A methionine projects from a helix of the target, an ADF-H domain-containing protein from Paramecium, and six aromatic and aliphatic side chains of a 72-residue minibinder gather around it. Each round edits the best design so far and is judged against it. All structures and effects on binding described here are computed predictions, not measurements.

The target sequence is: MNVGTHVSDDCVTEFNKLKLGKQYRYLTFKLNNETNEIVVDHVGERDSSYAEFVSRLQNESRYAVYDYHAQTDDVPPRQVEKLVFIFWSPDANQPVKQKMQYAAAKEALKKKLSGFSKEIQANDPSEVEEAEMRKLVLN

The starting binder is: YSDNSRYYPEYRRFFRQFLKNYRRYRRTGRLDFEFDFDDEDDNINYDELDKYDTPEAQRFLRHFQRAYFRAR

Folding the sequences together gives this model.
């Protein structure tokens, strides 16, 4: 019997630790194509840097959530905190089948995770540079 | 009869729409997407994905992904 994409309970549990518990800076998730299941890939601790997060984005697709903090250019400056959903779907060195499988399963994960202020799809590294993330969060 | 038990419903839907729009793109040269999310035509060979591992299909796919999710 062919069922839809399954989102592991751990995805929701770890997401709530990030969103509500403020325990993590980011999470990454991966799709197990043999079982059509989305699972937690990596947990980014609260002191993780954005550069460390980016270093995890390799030549395979991933989903990610990042709790991004930015300071505005106002006087006095304001602190802004936004929860960002990131669909990492790199063009380089990834089979098209993998790209399609991740794309097709994305909404199953998003339906289980709520409260995002922003979402991006990134197909190359320039689209996840910190300057771009800062721009997204402040605008 | 097609054995679609190896392919999940959301993947089959995505690939059907990809294929229809990619064929249109190849015919017209335009990134002019049309979606029919109620399309249940399963007369498609899901095992032919490797033939879309080309630079042109990759460039098309990134645009298609964005359009698909805006429309979904």

In the first round, Glu10Asp probably leaves recognition of the target intact, according to the model. Glu10, in the binder's first helix, lies against target Gly4, Thr5 and Ala104 and hydrogen bonds to Thr5. The shorter aspartate retains only the bond to the Thr5 backbone, suggesting that the extra reach adds little. Glutamate stays.

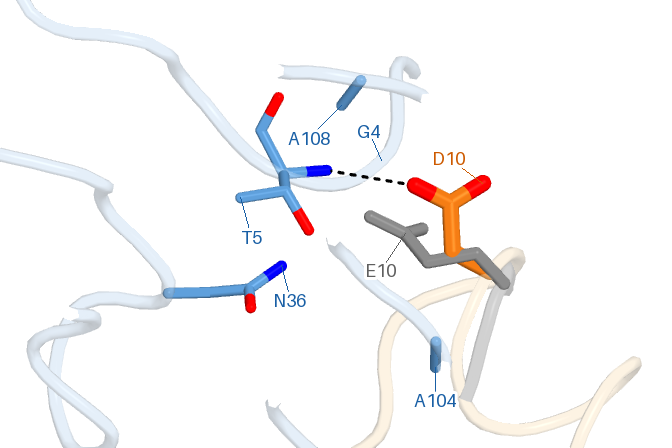
Glu10Asp, with the old side chain in gray, the new one in orange and target residues, including Gly4, Thr5 and Ala104, in blue. Only one of the repeated predictions is pictured each time, with dashes for its possible hydrogen bonds; some don't hold up in repeat predictions, and the text doesn't count them.

With Phe18Val and Arg62Ala together, the predicted grip on the target loosens greatly. Phe18, in the binder's first helix, touches the central methionine, Met100. Arg62, in its third helix, forms a salt bridge with target Asp91 and meets Gln121 and Asn123. The variant cannot be placed reliably, so its contacts are unknown. Losing the ring, the charge or both could be responsible, and neither edit is kept.

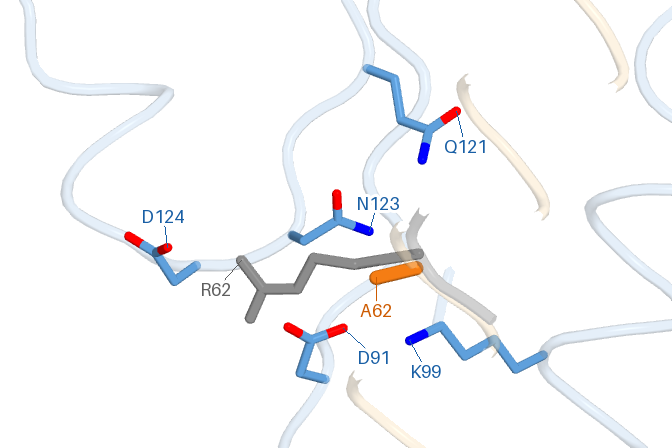
Arg62Ala near target Asp91, Gln121 and Asn123.

Against the starting design, the Gln65Met variant is predicted to be the stronger binder. Gln65, in the binder's third helix, hydrogen bonds to target Ser89 and Gln121 and touches Ala103. Methionine gives up those bonds and settles against Phe87, Ala103 and Gln121. A flexible nonpolar chain apparently suits this partly hydrophobic patch better than an amide, and Met65 is carried forward.

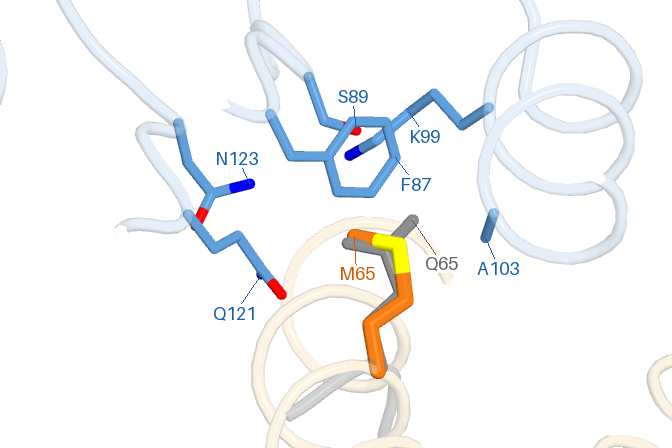
Gln65Met among target Phe87, Ser89, Ala103 and Gln121.

For Phe69Tyr, the prediction is that binding is down. One turn further along the same helix, Phe69 rests on target Phe87, Ala103 and Lys106. Tyrosine gains a hydrogen bond to the Ala103 backbone and reaches Glu107, but leaves Phe87. Accommodating the hydroxyl may shift the ring at a cost the new bond does not repay. The edit is dropped.

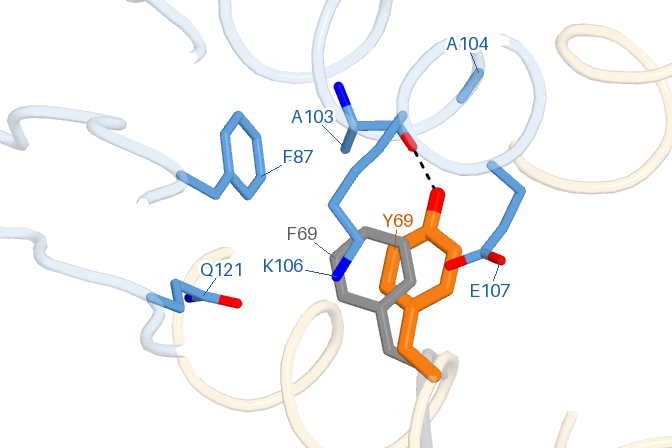
Phe69Tyr beside target Phe87, Ala103, Lys106 and Glu107.

Arg66Lys combined with Phe69Tyr gives a worse predicted binder. Arg66, also in the binder's third helix, hydrogen bonds to the target at Asn123 and the Gln121 backbone and forms a salt bridge with Glu127. Lysine preserves the charge but merely touches Gln121, while the tyrosine again misses Phe87. Because the tyrosine is unfavorable alone, the cost of lysine remains uncertain. Both edits are discarded.

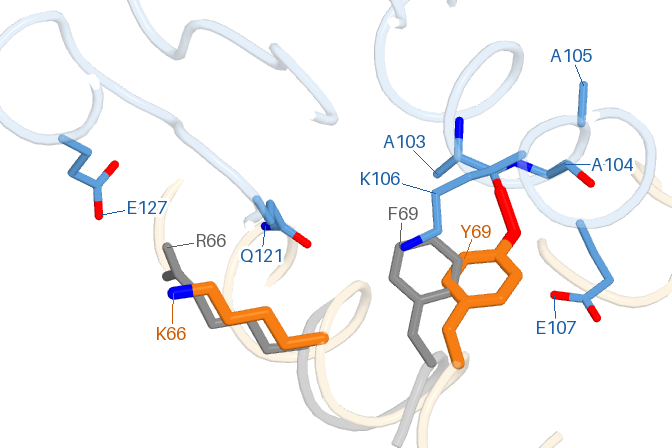
Arg66Lys and Phe69Tyr with target Ala103, Lys106, Gln121 and Glu127.

Per the model, Leu49Val probably enhances recognition of the target. At this position in the binder's second helix, leucine and valine both touch target Lys97 and Met100, so the contacts do not explain the gain. The smaller side chain may simply fit more comfortably beside the methionine. Val49 joins Met65 in the best design so far.

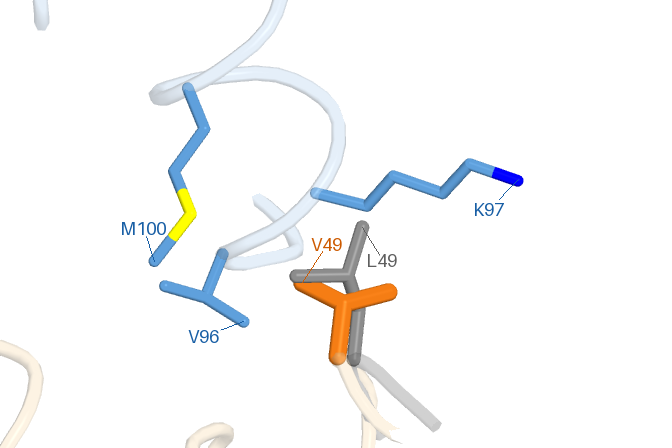
Leu49Val facing target Val96, Lys97 and Met100.

The modelled grip of the Phe69Val variant loosens. Valine still meets target Ala103 and Lys106 but falls short of Phe87, and binder Arg62 and Arg66 each lose a hydrogen bond with target Gln121. Gains elsewhere, including a salt bridge from binder Arg13 to target Glu107, seem insufficient to compensate. The edit is not retained.

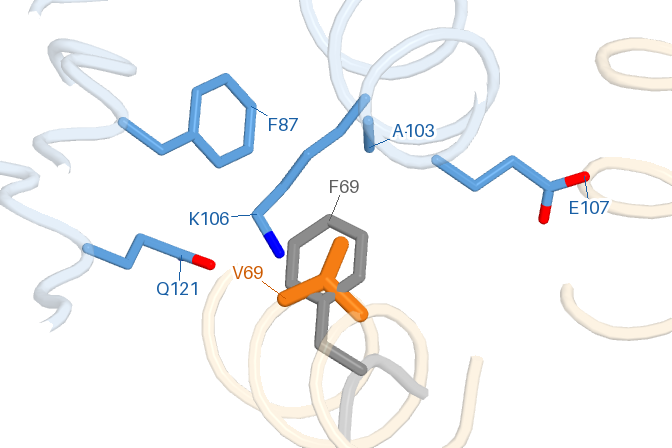
Phe69Val near target Phe87, Ala103 and Lys106.

Compared with the best design so far, the Phe18Met variant is expected to be the weaker binder. The new side chain still touches target Met100, but binder Val49 loses that contact and binder Arg62 no longer lies against target Asp91. A rigid ring may organize the cluster around Met100 better than a flexible chain does. Phe18 remains.

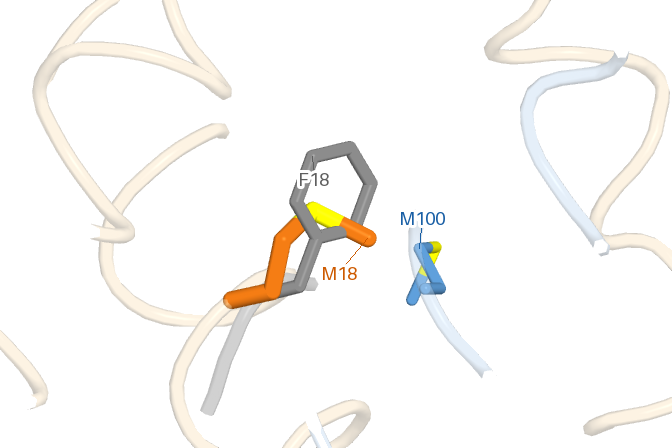
Phe18Met beside target Met100.

For Tyr11Phe with Phe69Ser, the computed verdict is that binding is up. In the binder's first helix, Phe11 keeps the tyrosine's contacts with target Met100 and Gln101 while shedding a hydroxyl. Ser69 trades ring packing for a hydrogen bond to target Lys106. Binder Tyr8 and Glu10 also gain hydrogen bonds, and binder Arg72 reaches target Glu107. A less polar ring near Met100 could help, as could the serine's bond, but neither edit is tested alone. Both are carried forward.

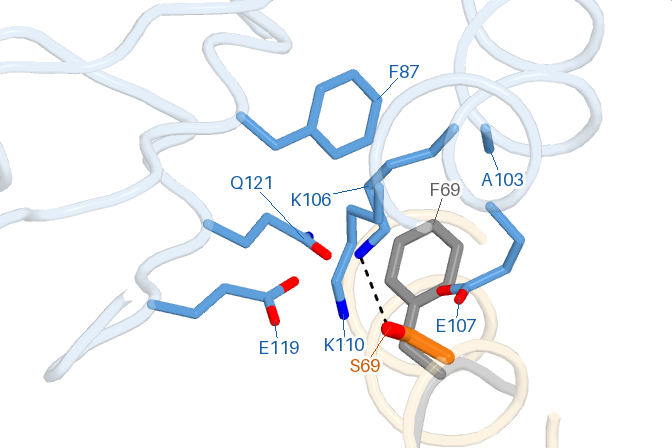
Phe69Ser with target Phe87, Ala103, Lys106 and Glu107.

Val49Ile paired with Arg66Thr makes a worse binder in the prediction. Isoleucine holds on to target Lys97 but, unlike valine, misses Met100. Threonine hydrogen bonds to target Gln121 yet lacks the arginine's links to Asn123 and Glu127, as might be expected of a short, neutral residue. Either loss could matter, and the pair is set aside.

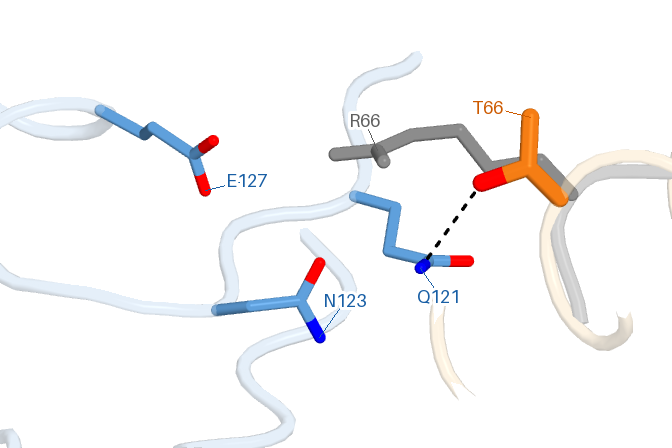
Arg66Thr near target Gln121, Asn123 and Glu127.

According to the model, Arg72Gln probably leaves recognition unchanged. The binder's terminal arginine touches target Glu107 but sits near the like charge of Lys111. Glutamine keeps the contact and removes the possible repulsion, which may be weak at a mobile chain end. Arg72 is retained.

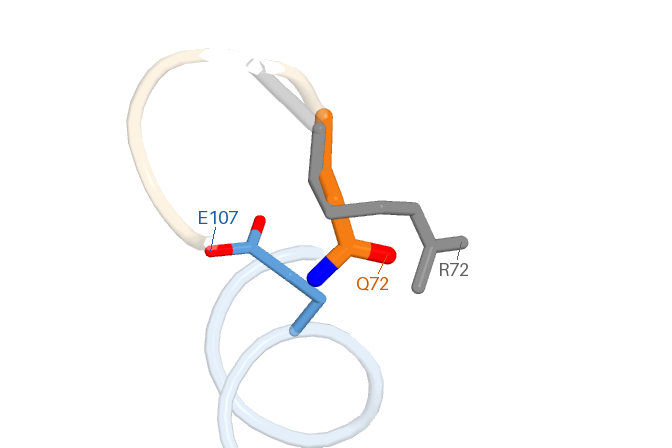
Arg72Gln beside target Glu107.

The predicted grip of the Tyr8Phe variant neither tightens nor loosens. Tyr8, in the loop before the binder's first helix, touches target Asn36 and hydrogen bonds to the Glu34 backbone. Phenylalanine forfeits that bond and lies along Thr35 and Asn36, while binder Glu10 gains a bond to target Asn36. The hydroxyl appears dispensable, but the edit is not adopted.

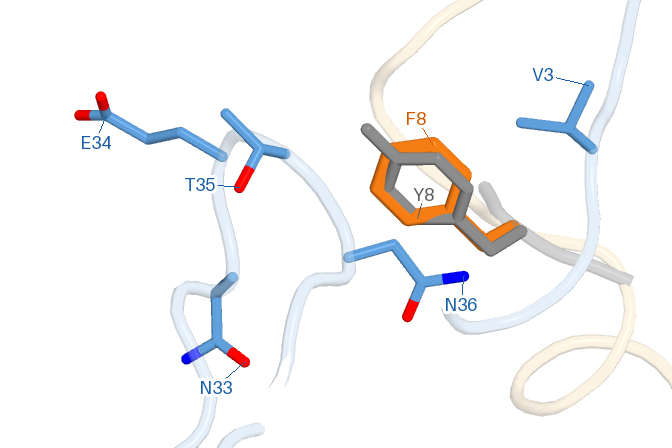
Tyr8Phe alongside target Glu34, Thr35 and Asn36.

Versus the best design so far, the variant with Tyr8Ser and Pro9Arg is modelled as an about equally good binder. Serine keeps contact with target Asn36 but loses the Glu34 bond. At the start of the binder's first helix, Pro9 rests on target Asn2 and Val3, whereas arginine hydrogen bonds to both their backbones and touches Gly4. The changes may offset each other or may each matter little. Neither is kept.

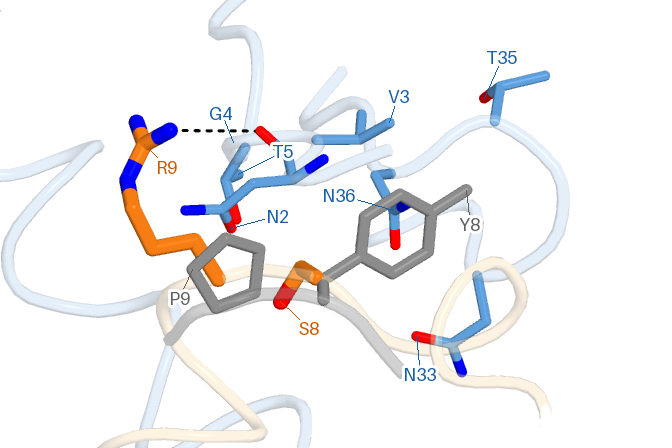
Tyr8Ser and Pro9Arg near target Asn2, Val3, Gly4 and Asn36.

The prediction for Leu61Trp is that binding is sharply down. Leu61, in the binder's third helix, fits against target Lys99 and Met100. Tryptophan keeps both and adds Ala103, but binder Gln58 loses its packing with target Val96, and binder Arg62 and Arg66 each lose a bond to target Gln121. The bulky indole probably disturbs the seating of the helix, so leucine stays.

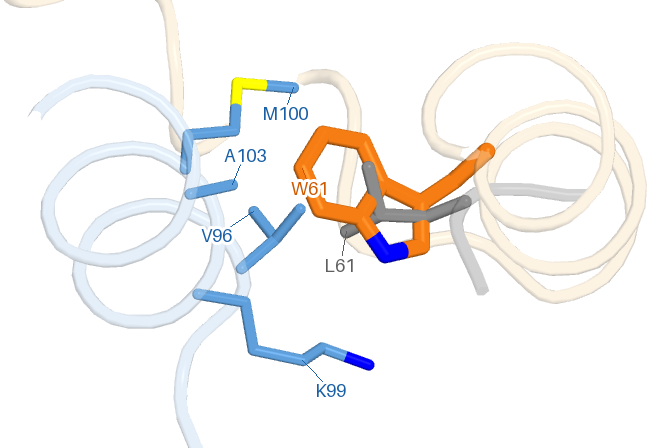
Leu61Trp among target Val96, Lys99, Met100 and Ala103.

Phe11Leu together with Phe15Leu yields a far worse predicted binder. Both first-helix positions still touch target Met100, and Leu11 even adds target Ala104, although binder Val49 slips off the methionine. These modest changes hardly explain so large a drop. Broad aromatic faces may enclose the sulfur-containing side chain better than leucines can, but the share of each edit is unknown. Both phenylalanines remain.

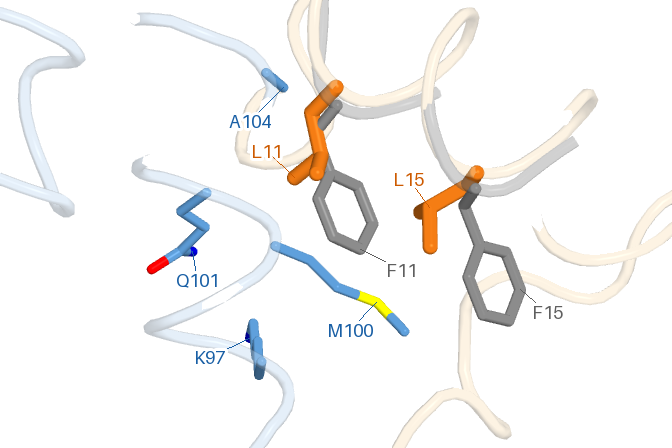
Phe11Leu and Phe15Leu around target Met100, Gln101 and Ala104.

Per the model, Pro9Leu with Asp53Val probably impairs recognition of the target. Leucine keeps contact with target Asn2 and forms a backbone hydrogen bond with Val3, while binder Tyr8 loses its bond to target Glu34. Asp53, in the loop before the binder's third helix, rests on target Val96; its replacement only grazes that residue, and binder Gln58 loses touch with it. Either site could account for the decline, and both edits are dropped.

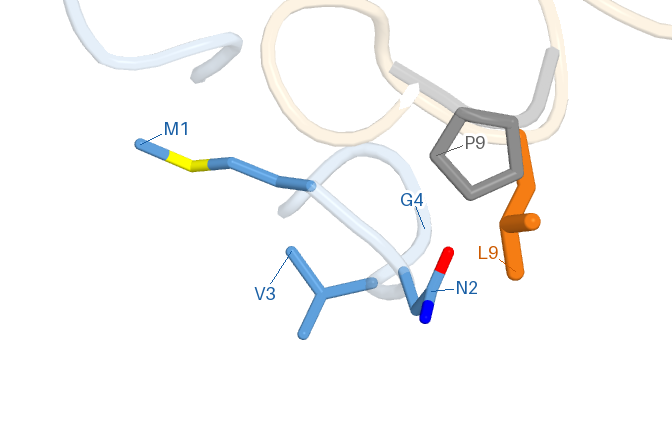
Pro9Leu beside target Asn2, Val3 and Gly4.

The best design overall carries Tyr11Phe, Leu49Val, Gln65Met and Phe69Ser. It is predicted to bind far better than the start, and its interface is modelled with confidence.

Its sequence is: YSDNSRYYPEFRRFFRQFLKNYRRYRRTGRLDFEFDFDDEDDNINYDEVDKYDTPEAQRFLRHFMRAYSRAR

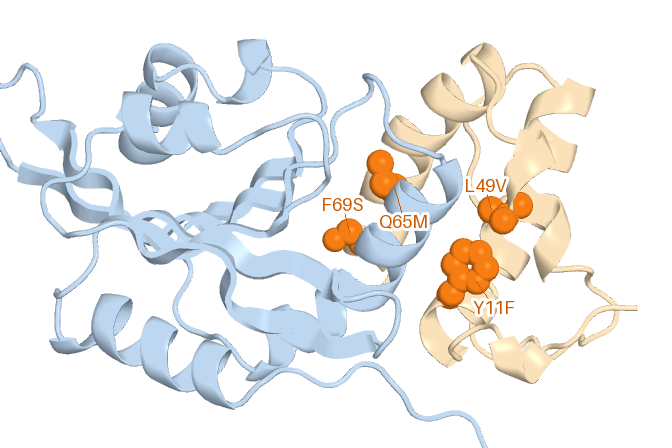
The final complex, with the target in pale blue, the binder in pale orange and the side chains that differ from the start as orange spheres.

The predictions favor a close hydrophobic enclosure of target Met100, built from phenylalanines at binder positions 11, 14, 15 and 18, a compact valine at 49 and leucine at 61. Beside it, they favor methionine at 65 against target Phe87 and Ala103, and long, positive arginines at 62 and 66 reaching target Asp91 and Glu127, although those arginines are only ever replaced in paired edits. Position 69 accepts a serine bonded to target Lys106, at least alongside binder Phe11, whereas tyrosine and valine fare worse than phenylalanine. Binder positions 8, 10 and 72 tolerate the substitutions tried. The predictions argue against adding bulk at 61, stripping aromatic rings from around the target's methionine, or gaining a local contact at the expense of the third helix's hydrogen bonds to target Gln121.